# Mutating a minibinder against a Psychromonas transcription elongation factor

Target, a Psychromonas transcription elongation factor (possibly one domain): MNKIQLHQQLMVHLQQLLDNAKAAAKRAHETATSEENIAENKYDTLALEAAYLAQGQSQRVTQCQADIDACINLPLGKSSIVELGAVIVLLDQHDQAKYLLICPVAGGMKLQWGEHVIQVVTPQSPIGAAVFKQPVNQEISMTIAGKSQHYEILQII

Starting binder: SEEDEEAFYEKLYEFLEELKRFPRPFRLMEEDGEKKREFDEIVLDFLAEGPDYFQQFQQRVYDLLEEFIQRLLRQ

Predicted complex (target, then binder):
Amino acid sequence: MNKIQLHQQLMVHLQQLLDNAKAAAKRAHETATSEENIAENKYDTLALEAAYLAQGQSQRVTQCQADIDACINLPLGKSSIVELGAVIVLLDQHDQAKYLLICPVAGGMKLQWGEHVIQVVTPQSPIGAAVFKQPVNQEISMTIAGKSQHYEILQII
Amino acid sequence: SEEDEEAFYEKLYEFLEELKRFPRPFRLMEEDGEKKREFDEIVLDFLAEGPDYFQQFQQRVYDLLEEFIQRLLRQ
Repeated sequence: MNKIQLHQQLMVHLQQLLDNAKAAAKRAHETATSEENIAENKYDTLALEAAYLAQGQSQRVTQCQADIDACINLPLGKSSIVELGAVIVLLDQHDQAKYLLICPVAGGMKLQWGEHVIQVVTPQSPIGAAVFKQPVNQEISMTIAGKSQHYEILQII
Repeated sequence: SEEDEEAFYEKLYEFLEELKRFPRPFRLMEEDGEKKREFDEIVLDFLAEGPDYFQQFQQRVYDLLEEFIQRLLRQ
């Protein structure tokens, strides 16, 4: 398992999100400005809704570009505590391993770490905040969506 | 942090206010049993994952809105 390859996966997925947001913004803009819709006045409220969607997708394009910038130089070096760029292995209360990549953005994204699924988390998320700056063997307890969760940091890579 | 938490709730509020601009697409979505379940799953995923899921939550909701805008245009 290689953190350089993991970082490449991250950047590919971020680029895909950007490309998707751009395409969606373009489709909504074309719908909103279609001469057929405007000229017939048949769908004038739908053209407005398409314009609002285009505006929302344009904001997402800006955010996706910023996310790429925040991750392009993600530190990949080792550390004794959980830092940005760390891969961590958590053991939950059911003795199941969870794999996390700590990033400044892109929380919730799922990538591959060998044969395991690894989830991106940010330090602002509940689990990210609980593990950030903690050492190996730190025990973590939290409540997410009304359910109690218990973890131990087994490894920091 | 308190600053990060406040900024997140402002983004969420702005997004929820924006959704009020889509009354017809949302009405069609709510009447479609399969898509209503998909929307409910998106909301549950967001509640379970918290702030990290917000961008993906927005993307999934916008994708549904686009689908129903296109359905309305084809009618």

All structures and binding effects described here were computed, and none was measured.

## Design 1

Phe22Gln, Gln55Tyr, Gln56Thr and Leu73Tyr went into the starting binder, the initial reference. Phe22 had packed against target Glu49, Tyr52 and Leu53, and Leu73 against target Asn37 and Leu46. Gln55 had hydrogen-bonded to target Asp67, while Gln56 grazed the target's Gly107–Met109 stretch.

Think of this set as a large predicted downgrade. No reliable pose emerged. Disturbing hydrophobic packing may have been responsible, but no mutation could be singled out.

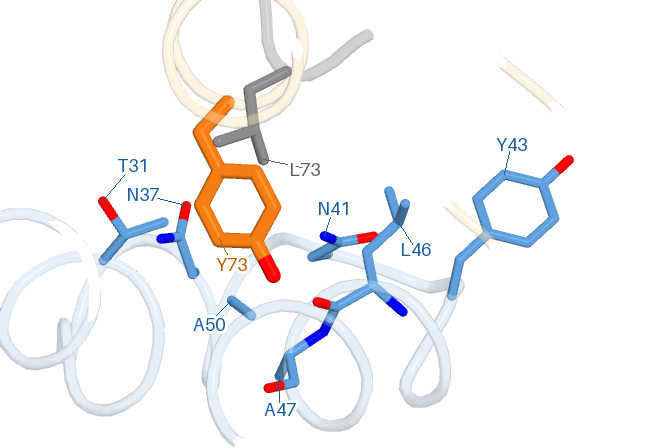
Leu73Tyr near target Asn37 and Leu46, with the old side chain gray, the new one orange and target residues blue. The close-ups each come from a single predicted structure, whose polar contacts are dashed; the discussion ignores those that don't recur across predictions.

## Design 2

Next came Pro23Leu, Asp52Asn, Ile69Phe and Leu72Ala. Asp52 had hydrogen-bonded to target Thr122 and Ser125. Pro23 had brushed target Glu49, Ile69 had packed on target Glu49 and Leu53, and Leu72 on target Leu46.

Honestly, the prediction looked like a long step backward. The binder could not be placed confidently, leaving lost charge and altered packing as untested explanations.

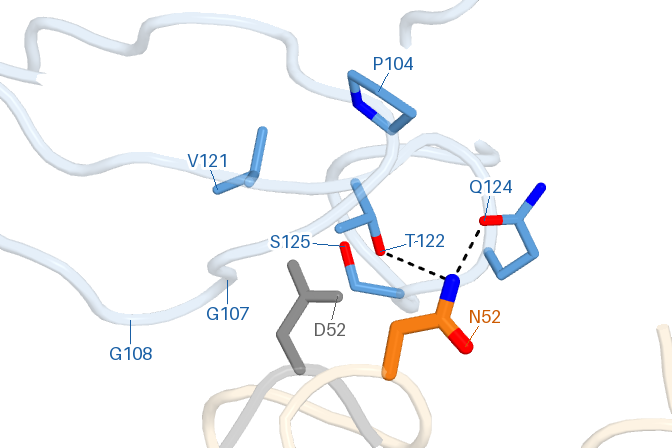
Asp52Asn beside target Gly107, Thr122 and Ser125.

## Design 3

Arg21Glu and Pro23Glu replaced an arginine resting on target Tyr52 and a proline skimming target Glu49.

The pair was predicted to make a far poorer binder than the reference. There was no trustworthy pose, though added negative charge near target Glu49 could plausibly have been repulsive.

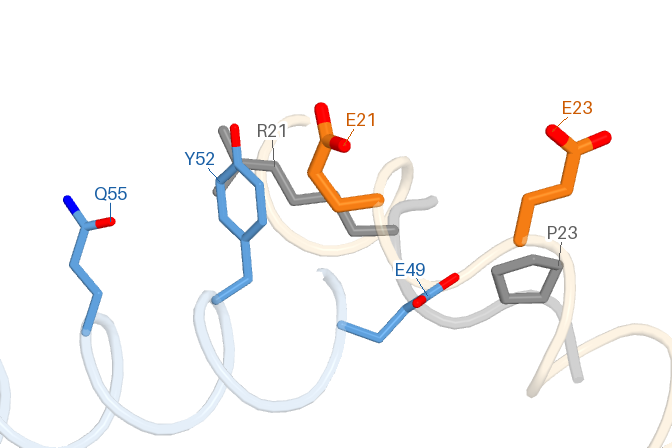
Arg21Glu and Pro23Glu with target Glu49, Tyr52 and Gln55.

## Design 4

Ala48Asp changed a residue in the binder's third helix with no consistent target contact.

It appeared beneficial to predicted binding and became the reference. The aspartate only grazed target Ile144 and Ala145, too little to explain the gain.

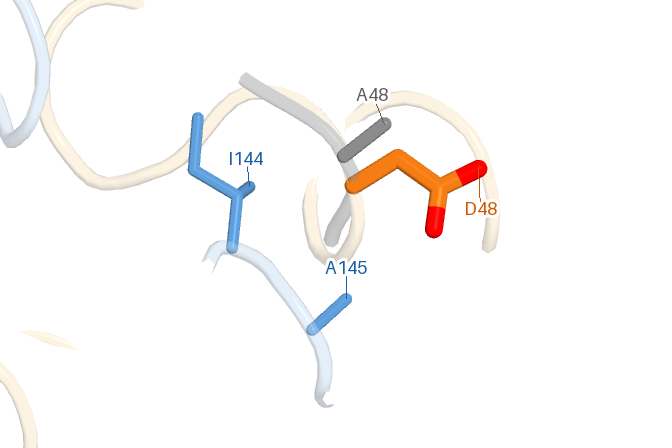
Ala48Asp near target Ile144 and Ala145.

## Design 5

Lys36Ser, in the same helix, also replaced a residue without lasting target contact.

The computed call was weaker binding, and the reference stayed. Serine made no steady contact either, so any explanation, such as its lower helix propensity, was conjecture.

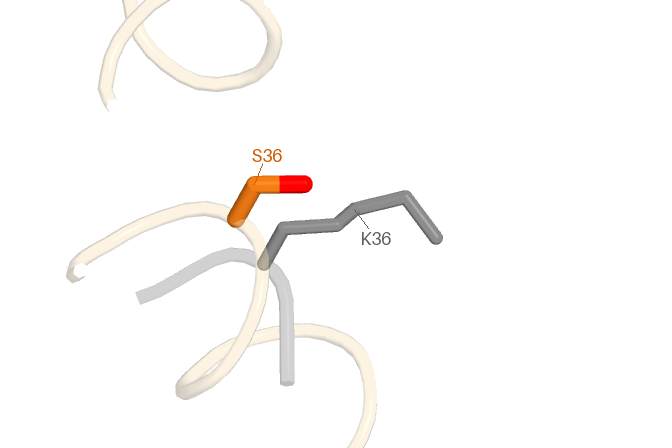
Lys36Ser, with no target residue close enough to draw.

## Design 6

Asp4Ile, Tyr13Glu, Pro25Ala and Lys35Ala came together. Asp4, in the first helix, had lightly touched target Gln124, and Pro25 had packed on target Glu49. Tyr13 and Lys35 had no regular partners on the target.

Think of these as a predicted upgrade; all were carried into the new reference. Ile4 packed on target Gln124, and Ala25 made a backbone hydrogen bond to target Glu49, although binder Arg24 lost its salt bridge to that glutamate. Replacing proline frees a backbone NH, which may have helped, but the credit belonged to the group.

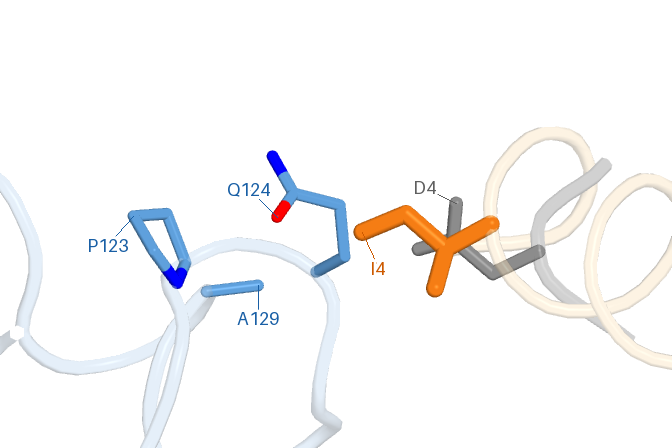
Asp4Ile near target Pro123, Gln124 and Ala129.

## Design 7

Tyr53Ser removed a loop ring that had packed on target Gly108 and hydrogen-bonded to target Gln119.

Honestly, the prediction looked like a wash, and the reference stood. Serine just reached target Gly107, and binder Asp52 let go of target Ser125. Those interactions were apparently dispensable.

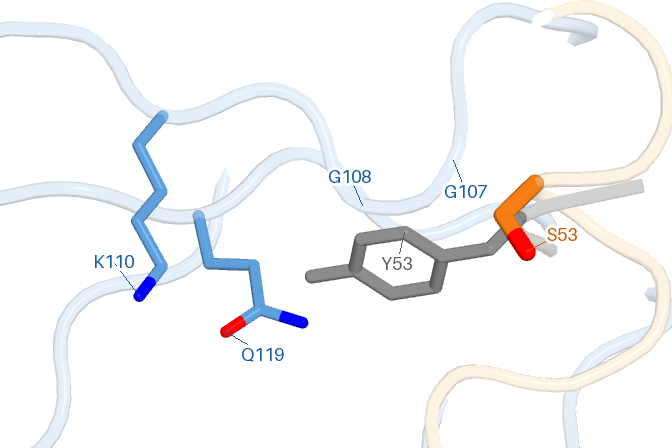
Tyr53Ser near target Gly107, Gly108 and Gln119.

## Design 8

Ile4Ala, Tyr9Phe, Tyr53Gly and Arg71Glu were combined. Ile4 had rested on target Gln124 and Tyr53 on target Gly108 and Gln119; Tyr9 and Arg71 had no stable contacts.

This binder was predicted to be on par with the reference and was not kept. Ala4 still packed on target Gln124, while the other new residues made no steady contact. Neither binder position 4 nor 53 seemed to require bulk.

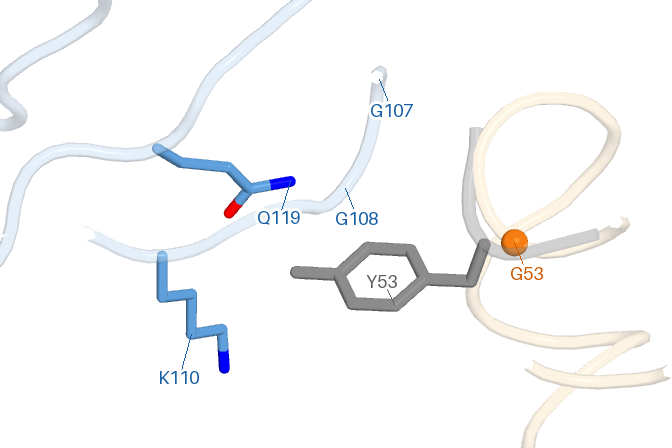
Tyr53Gly near target Gly108 and Gln119.

## Design 9

Glu10Arg changed a residue with no persistent contact, and Arg21Lys one that had packed on target Tyr52 and hydrogen-bonded to target Gln55.

The pair appeared inconsequential for predicted binding and was set aside. Lysine kept the packing without the hydrogen bond, and binder Asp52 lost packing on target Thr122 and Ser125. A long, positive side chain may have sufficed at position 21.

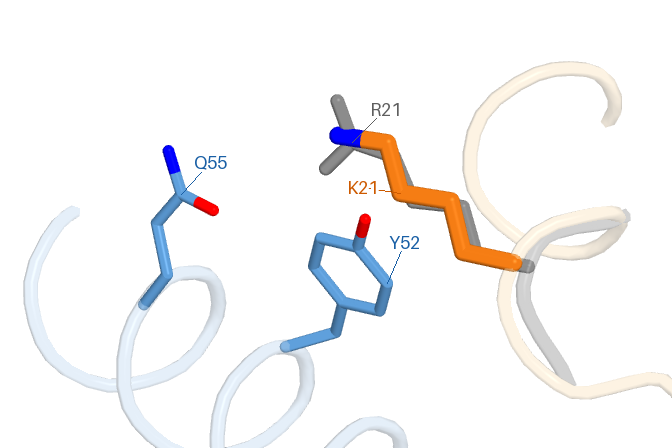
Arg21Lys beside target Tyr52 and Gln55.

## Design 10

Pro23Ile replaced a second-helix proline that by now packed on target Glu49.

The computed call was essentially unchanged binding, so proline stayed. Isoleucine only brushed that glutamate, and binder Leu72 gained packing on target Tyr43. The proline ring itself seemed unnecessary.

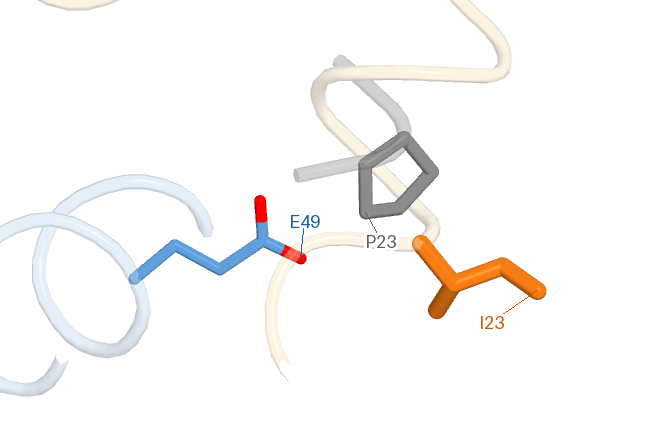
Pro23Ile beside target Glu49.

## Design 11

This design carried Arg21Leu, Arg24Met, Gln55Glu and Glu66Asp. Arg21 had contacted target Tyr52 and Gln55, and Arg24 target Leu46 and Glu49. Binder Gln55 had packed on target Gln63, while Glu66 formed a salt bridge with target Arg27.

Think of this combination as a severe predicted downgrade. The pose shifted, and binder Asp52 lost its packing on target Gly107 and its hydrogen bond to the target Thr122 backbone. Leu21, Met24 and Asp66 preserved much of the old contact, including the salt bridge. Glu55 hydrogen-bonded to the backbone of target Ala106 and Gly107 but sat near target Asp67. That repulsion, and the lost positive charges, may have contributed.

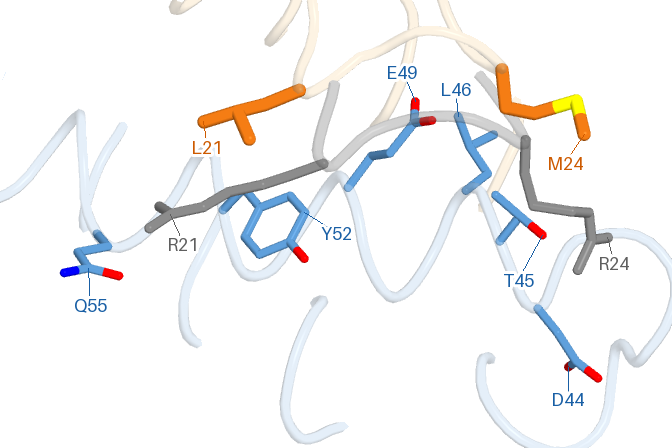
Arg24Met and Arg21Leu with target Thr45, Leu46, Glu49 and Tyr52.

## Design 12

Leu65Phe and Glu66Leu altered the fourth helix. Leu65 had grazed target Leu53, and Glu66 had packed on it while pairing with target Arg27.

Honestly, the modelled mutant looked like a major step backward. Phe65 added no packing. Leu66 lay against target Arg27, Ala28, Thr31 and Leu53, but the salt bridge was gone, and binder Asp52 lost its backbone hydrogen bond to target Thr122. Hydrophobic contact was perhaps a poor substitute for those polar interactions.

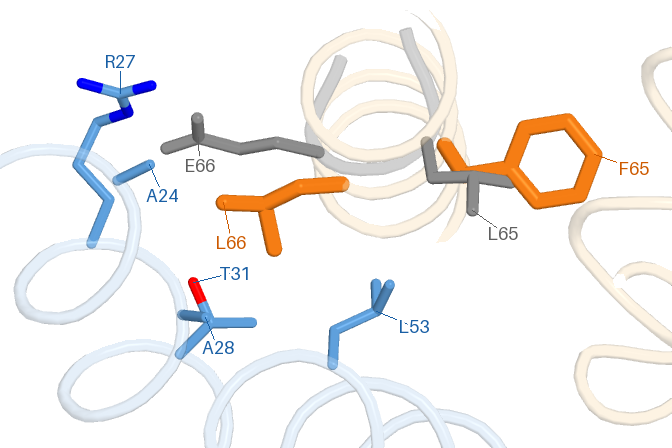
Glu66Leu and Leu65Phe near target Arg27, Thr31 and Leu53.

## Design 13

Gly33Pro changed a third-helix residue without steady contact, and Gln55Ser shortened a side chain packed on target Gln63.

The result was predicted to bind better and became the reference. Pro33 made no lasting contact, Ser55 skimmed target Arg60, and binder Asp52 lost its hydrogen bond to target Ser125. The contacts did not explain the gain, though proline might have stiffened the binder.

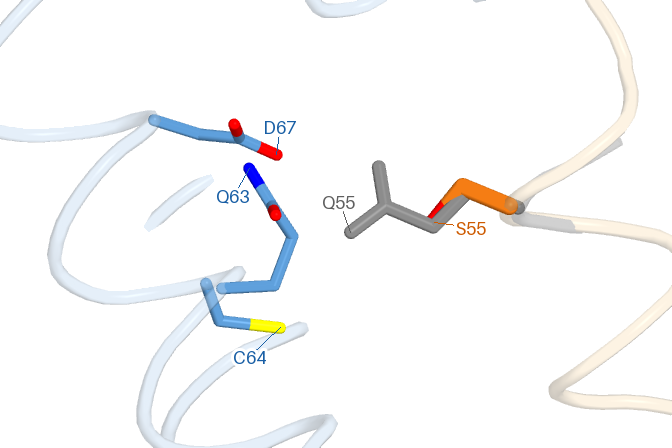
Gln55Ser near target Gln63, Cys64 and Asp67.

## Design 14

Phe68Ala removed a fourth-helix ring that had no consistent target contact.

It appeared inconsequential for predicted binding and was not retained. Alanine made no steady contact either, as befitted a position outside the interface.

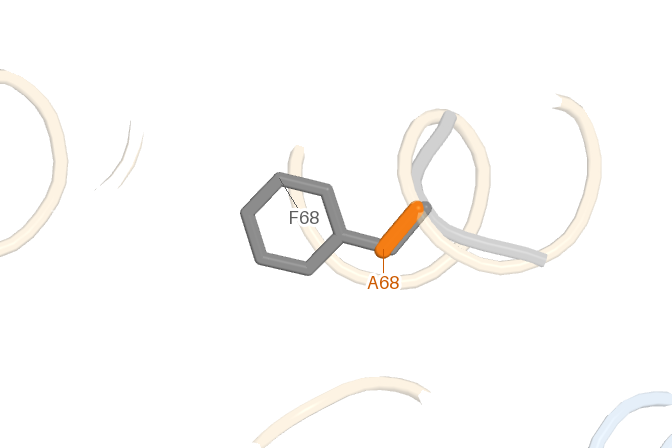
Phe68Ala, with no target residue near enough to show.

## Design 15

Phe22Tyr, Tyr53Pro, Asp63Ser and Ile69Val were introduced. Phe22 had sat against target Glu49, Tyr52 and Leu53, and Tyr53 against target Gly108 and Gln119. Asp63 had brushed target Gln57, and Ile69 had packed on target Glu49.

The computed call was much weaker binding. Tyr22 kept its packing and hydrogen-bonded to the backbone of target Tyr52 and Leu53. Pro53 still touched target Gly108, Ser63 lost contact, and Val69 packed on target Ala50 and Leu53. Binder Glu49 even gained a salt bridge to target Lys110, though binder Arg24 and Leu73 lost some packing. A buried hydroxyl or a proline-constrained loop might have outweighed the new bonds.

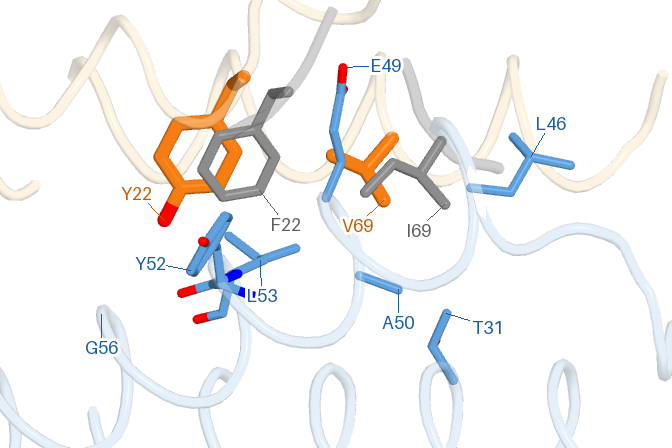
Phe22Tyr and Ile69Val with target Glu49, Ala50, Tyr52 and Leu53.

## Design 16

Phe22Arg, Arg24Asn, Asp52Asn and Leu65Thr were made together. Phe22 had covered target Glu49, Tyr52 and Leu53, and Arg24 had engaged target Thr45, Leu46 and Glu49. Asp52 had hydrogen-bonded to target Thr122, while Leu65 grazed target Leu53.

Think of this group as a steep predicted downgrade. Arg22 packed only on target Tyr52, Asn24 kept just the backbone bond to target Glu49, Asn52 made only glancing contacts, and Thr65 had no steady ones. Weakening several anchors at once probably explained the loss.

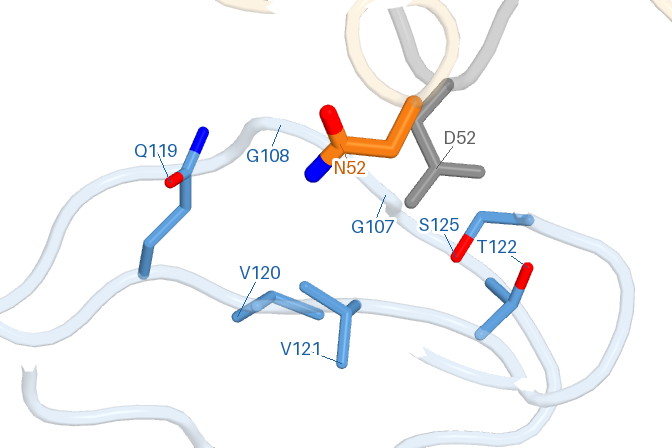
Asp52Asn near target Gly107, Thr122 and Ser125.

## What this target wants

The best binder was design 13, carrying Asp4Ile, Tyr13Glu, Pro25Ala, Gly33Pro, Lys35Ala, Ala48Asp and Gln55Ser. It was predicted to bind far better than the start, with a confidently modelled interface.

Final binder: SEEIEEAFYEKLEEFLEELKRFPRAFRLMEEDPEAKREFDEIVLDFLDEGPDYFSQFQQRVYDLLEEFIQRLLRQ

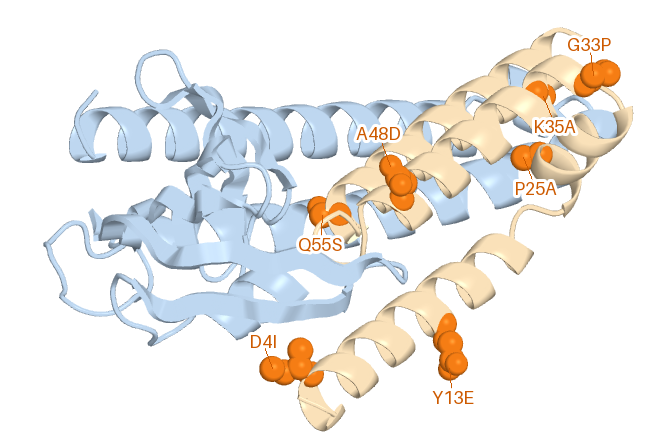
The final complex, with the target pale blue, the binder pale orange and side chains differing from the start as orange spheres.

The predictions favored hydrophobic coverage of the target's helical Leu46–Leu53 surface by binder Phe22, Ile69, Leu72 and Leu73. Binder Tyr62, never mutated, extended that packing to target Arg60. Around this patch they favored arginine or lysine at binder position 21 against target Tyr52, Arg24 and the Ala25 backbone at target Glu49, Glu66 opposite target Arg27, and Asp52 hydrogen-bonded to target Thr122. These preferences came largely from combined mutations, so individual contributions remained uncertain.

Binder positions 4, 23, 53 and 68 tolerated some substitution, whereas Asp48 and Lys36 were individually preferred despite little or no contact. The predictions argued against acidic side chains near target Glu49 or Asp67, polar replacements for binder Phe22, and giving up the charge of binder Asp52 or Glu66.